# Fitting a nanobody to a DUF1292 protein

The starting design is a nanobody that sets all three of its binding loops, the CDRs, against a DUF1292 domain-containing protein from Negativicoccus succinicivorans. CDR1 and CDR2 lie across the target's strands and loops, while CDR3 also reaches a helix.

Target sequence: MNDTEVKERLAELGVVETEAEDEVLLVQDFADGRYAVITDSEGRAPETFAEELYWTLYADDGEFLWTVTIQDGAALADLLAAGAGDEDLITRMSDLRAKNTEEFLNRQ

Starting nanobody: EVQLVESGGGVVQPGGSLRLSCAASGSLRRILATYWYRQAAGIERELIATIPLARLRYYVDSVKGRFTISRDNSENTMYLQMNSLRAEDTGLYYCAAVEQFGLFTNKYWGQGTLVTVSS

Residues are numbered sequentially along each chain, not by an antibody scheme. The binder's L32, V98 and T105 gather around the target's F64, and its P52 and L53 rest against the target's Y58.

All structures here are computed, and each mutation's effect is inferred from a prediction rather than measured. Every design is built on, and compared with, the best one so far, called the reference.

## 1. Q100→V

What does Q100→V do in CDR3? The design ranks lower than the reference. Glutamine lies against the target's Y54, whereas with valine the nanobody cannot be placed reliably. The shorter, branched side chain may not reach that ring.

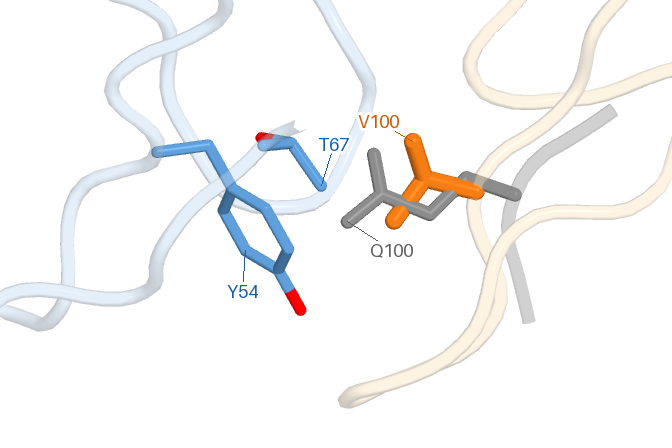
Q100→V beside target Y54 and T67, with the old side chain gray, the new one orange and the target's residues blue. Throughout, dashed lines are the polar contacts of just the one model drawn; the description keeps to bonds found in a majority of the models.

## 2. A33→Y

How does CDR1 respond to A33→Y? This design comes out far behind in the prediction. Alanine only grazes the target's Y58, G62 and F64, and the mutant has no dependable pose. A tyrosine ring probably needs more room than this spot offers.

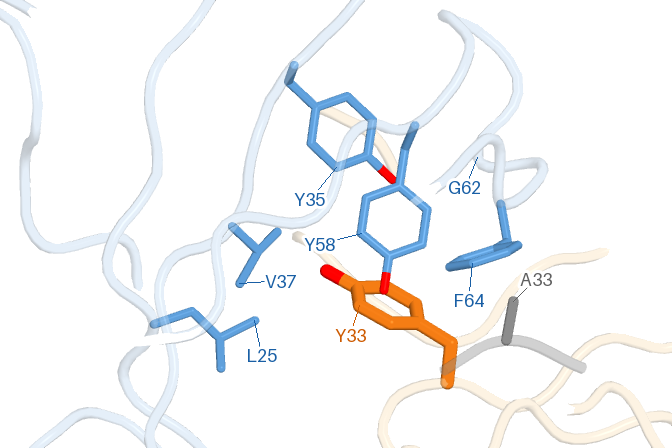
A33→Y with target residues including Y58, G62 and F64.

## 3. R30→K, L53→I and Y58→N

What if R30→K in CDR1 joins L53→I and Y58→N in CDR2? Together they rank lower. In the reference, R30 hydrogen-bonds to the target's Y54 and S41 backbone, L53 meets target T39 and Y58, and the binder's Y58 leans on target D61. The new pose is too uncertain to show which mutation is responsible.

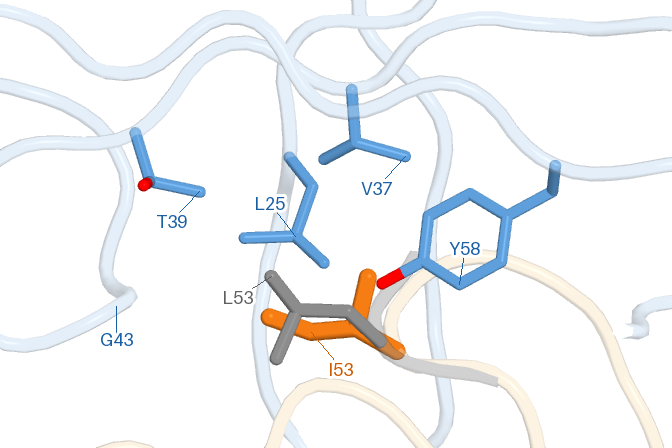
L53→I near target V37, T39 and Y58.

## 4. R30→L, Q100→Y and T105→E

How does R30→L in CDR1 fare with Q100→Y and T105→E in CDR3? The design comes out ahead and becomes the reference.

L30 gives up arginine's hydrogen bonds and lies against the target's E42 and Y54. Y100 keeps the contact with target Y54, extends to T67 and hydrogen-bonds to T69. E105 stays on target F64 while adding a hydrogen bond to the T67 backbone and a salt bridge with R97. The longer reach and matched charge plausibly help, though the three mutations cannot be credited separately.

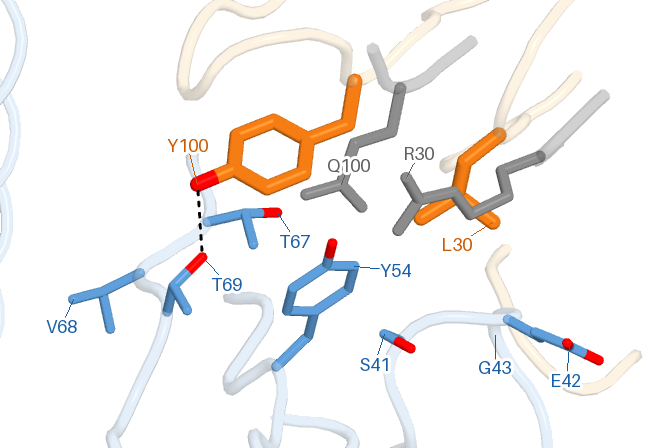
R30→L and Q100→Y with target E42, Y54, T67 and T69.

## 5. V98→G, Y100→E and F104→W

Where do V98→G, Y100→E and F104→W, all in CDR3, leave the design? It falls far behind. In the reference, V98 covers target F64, Y100 spans target Y54, T67 and T69, and the binder's F104 meets T101 and F104 of the target's helix. No convincing pose emerges, perhaps because two packing side chains are lost while a third grows.

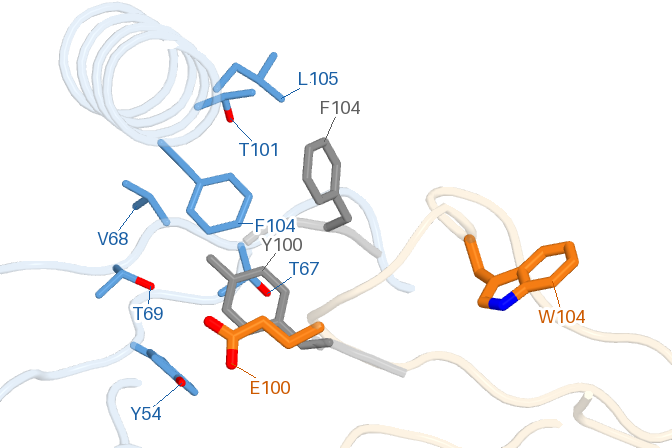
Y100→E and F104→W laid onto the earlier design's pose, beside target Y54, T69, T101 and F104.

## 6. P52→A

Does P52→A in CDR2 change the ranking? Hardly at all, and the reference stays. Alanine touches the target's Y58 as proline does, although the neighbouring L53 loses its backbone hydrogen bond to that tyrosine. Proline's rigid ring seems dispensable here.

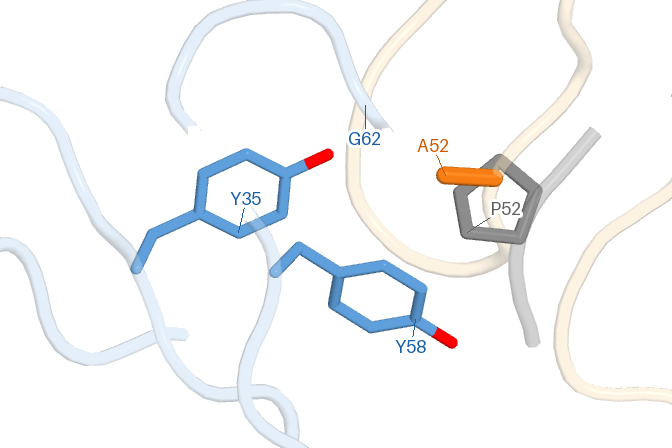
P52→A beside target Y35, Y58 and G62.

## 7. L56→Y

What comes of L56→Y, also in CDR2? The two designs rank about level, so leucine is kept. Leucine rests on the target's L25 and Y35, while tyrosine finds no lasting partner. Those contacts may matter little, or small shifts in packing elsewhere may compensate.

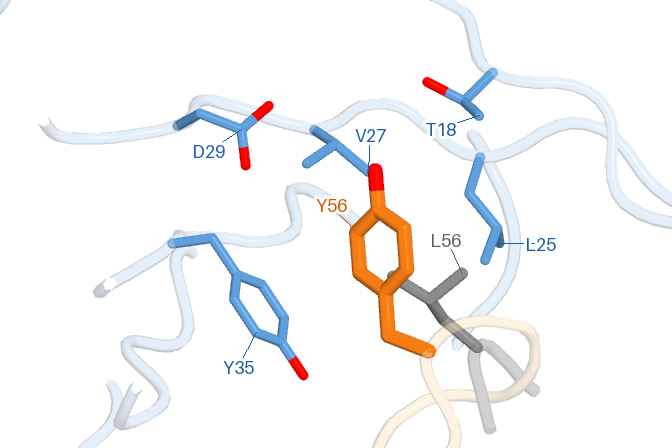
L56→Y with target L25, V27 and Y35.

## 8. R55→N

How does removing a CDR2 charge with R55→N play out? The result is roughly a tie, and the mutation is not carried forward. Arginine's salt bridge with target D22 becomes a hydrogen bond, and asparagine also touches target A20 and E21. One polar contact appears able to stand in for another along this acidic stretch.

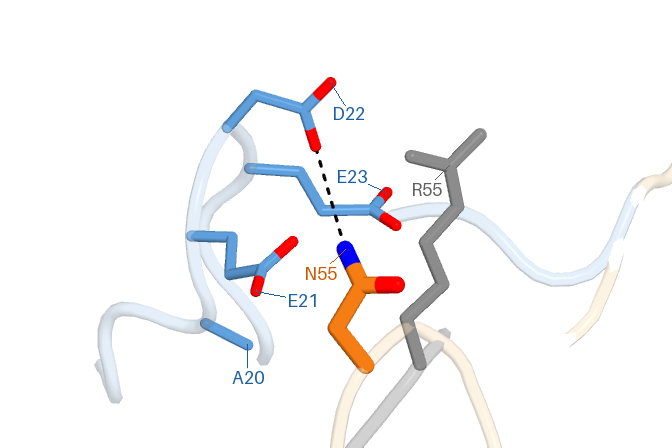
R55→N beside target A20, E21, D22 and E23.

## 9. L53→A, Y58→I and E105→S

What happens when L53→A and Y58→I in CDR2 accompany E105→S in CDR3? The design ranks far lower. All three side chains shrink, putting at risk L53's contact with target T39 and T56, binder Y58's with target D61 and G62, and E105's salt bridge to target R97. Without a trustworthy new pose, any of these could be the cause.

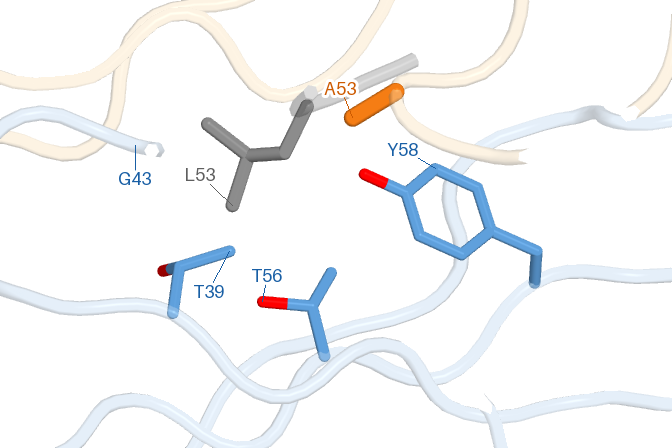
L53→A near target T39, T56 and Y58.

## 10. Y35→V, R57→Q and G102→M

What about one mutation per loop, with Y35→V in CDR1, R57→Q in CDR2 and G102→M in CDR3? The ranking is about the same, and the reference holds. The binder's Y35 loses its hold on target E63 and F64, and R57's salt bridge to target E21 disappears. Meanwhile M102 settles against target F104, which glycine only brushes. That gain may offset the losses, or each change may matter little.

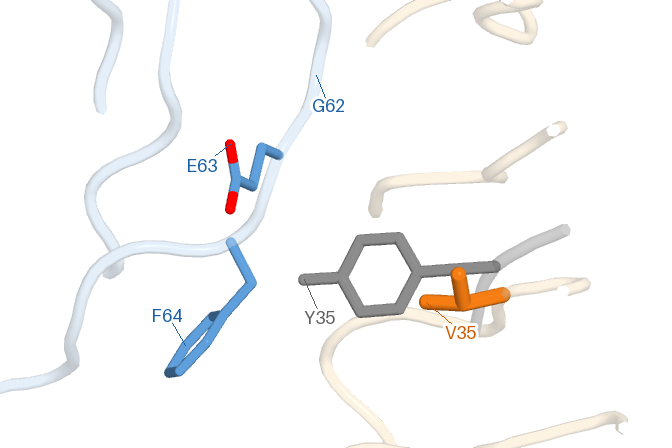
Y35→V beside target G62, E63 and F64.

## 11. L53→W, L103→V and E105→L

How do L53→W in CDR2 and L103→V and E105→L in CDR3 combine? They put the design far behind in the prediction. The reference has L53 against the target's strands, L103 on target N100 and F104, and E105 paired with target R97. The mutant cannot be positioned with confidence. Tryptophan may crowd the strands, and leucine cannot form a salt bridge, but neither effect is tested alone.

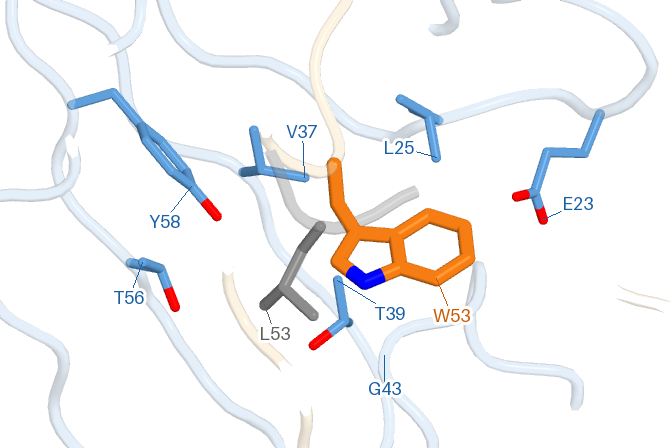
L53→W among target V37, T39, T56 and Y58.

## 12. L103→P

What does L103→P bring to CDR3? It ranks higher, giving a new reference. Leucine touches N100 and F104 on the target's helix, whereas proline touches T101 and F104. Proline restricts the backbone, so it may hold the loop in a suitable shape while offering the helix a compact nonpolar surface.

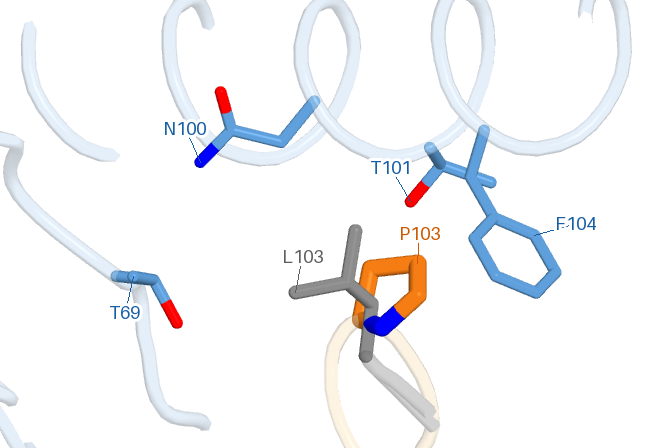
L103→P beside target N100, T101 and F104.

## 13. P52→Y, R55→H and L56→F

How does CDR2 take three aromatic rings, through P52→Y, R55→H and L56→F? This design comes out behind. Proline touches only target Y58, while Y52 also reaches G62, E63 and F64 and hydrogen-bonds to that loop's backbone. H55 hydrogen-bonds to target E23, where arginine merely skims E21, and position 56 moves from target L25 to Y35. The added contacts do not explain the drop.

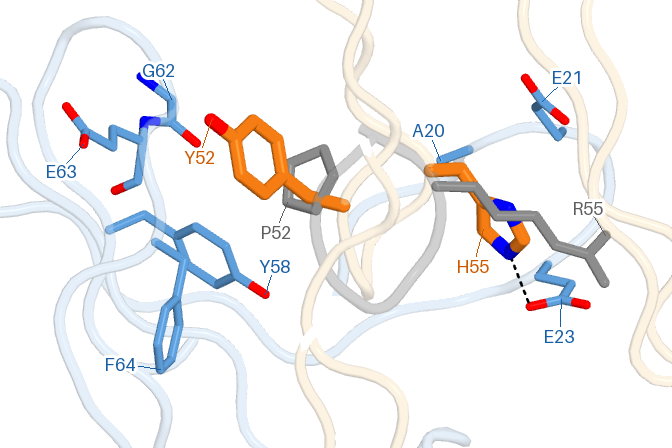
P52→Y and R55→H with target E21, E23, Y58, G62 and E63.

## 14. P52→I

Where does P52→I in CDR2 land? Ahead of the reference, which it replaces. Isoleucine keeps the contact with target Y58 and adds G62. Nearby, the binder's R55 gains contact with target L25 and the G43 backbone, though close to the like-charged R44, and binder L53 loses its backbone hydrogen bond. Since alanine makes little difference here, better filling of the space seems a likelier cause than simply removing proline.

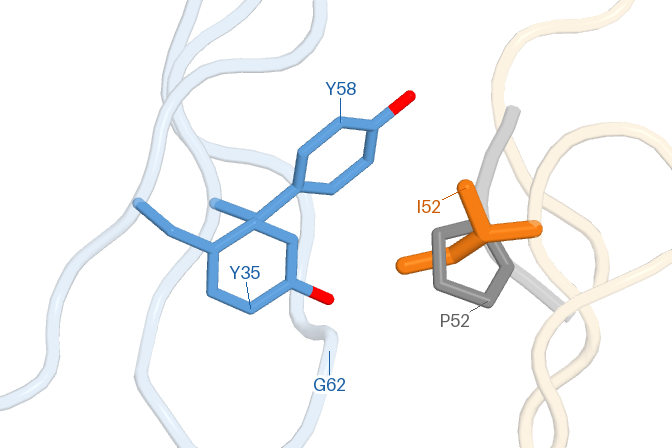
P52→I beside target Y35, Y58 and G62.

## 15. G102→P

What follows from G102→P in CDR3? The design ranks higher and takes over as the reference. Glycine has no stable contact, but proline lies against the target's Y54. The binder's R29 also gains a hydrogen bond to that tyrosine, and its Y100 gains one to the target's T69 backbone. A stiffer loop may help align these groups.

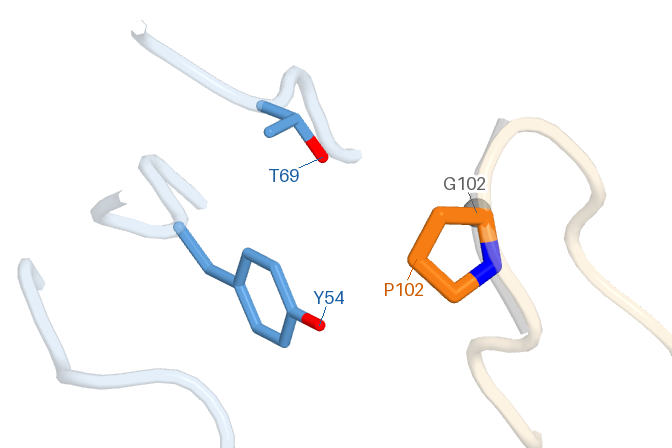
G102→P beside target Y54 and T69.

## 16. Y58→K

Does Y58→K in the binder's CDR2 shift the prediction? It comes out about even, so tyrosine stays. That tyrosine hydrogen-bonds to target Y35 and rests on Y35, D61 and G62. Lysine still touches target Y35 and hydrogen-bonds to the D60 backbone instead, apparently a fair exchange.

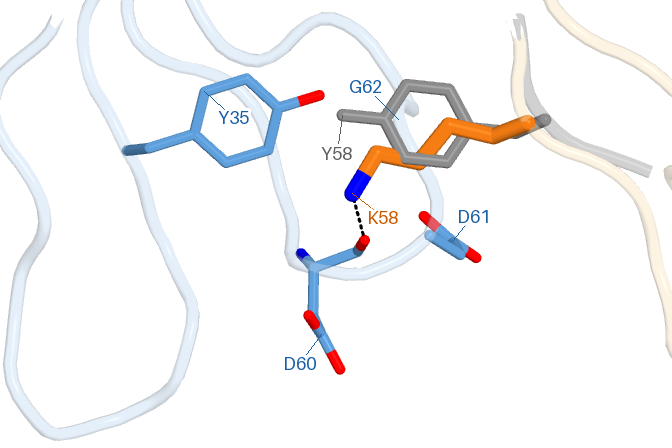
Y58→K with target Y35, D60, D61 and G62.

## What the predictions favor

The best design is number 15, which ranks far above the start and carries R30→L, P52→I, Q100→Y, G102→P, L103→P and T105→E.

Its sequence: EVQLVESGGGVVQPGGSLRLSCAASGSLRLILATYWYRQAAGIERELIATIILARLRYYVDSVKGRFTISRDNSENTMYLQMNSLRAEDTGLYYCAAVEYFPPFENKYWGQGTLVTVSS

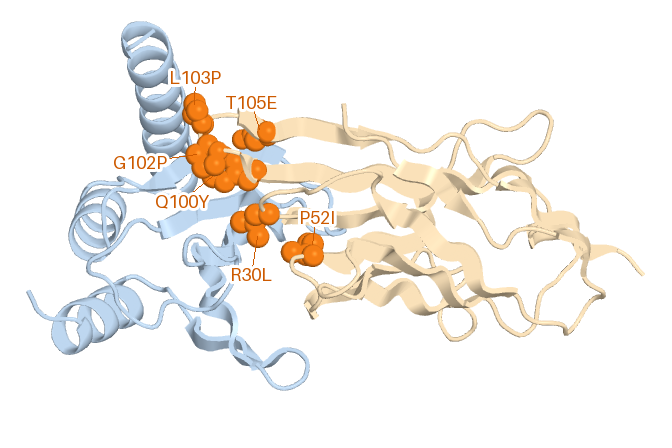
The whole final complex, with the target pale blue, the binder pale orange and the side chains that differ from the start as orange spheres.

The predictions favor a binder that covers the target's aromatic residues Y54, Y58, F64 and F104. The clearest evidence comes from single mutations: isoleucine at binder position 52 against target Y58 and G62, proline at 102 against target Y54, and proline at 103 against the helix. Leucine at 30, a tyrosine at 100 that reaches target T69, and a glutamate at 105 paired with target R97 are favored as a group. The binder's nonpolar L32 and V98 flank target F64, and its F104 meets the target's F104. Binder positions 55, 56 and 58 each tolerate a quite different side chain.

The predictions argue against a bulky ring at binder position 33, valine at 100, and aromatic rings at 52, 55 and 56 together. Every design that replaces L53, V98, Y100 or E105 also falls behind, though always alongside other mutations. The cautious choice is to keep medium-sized nonpolar side chains at 53 and 98, a hydrogen-bonding ring at 100 and a negative charge at 105.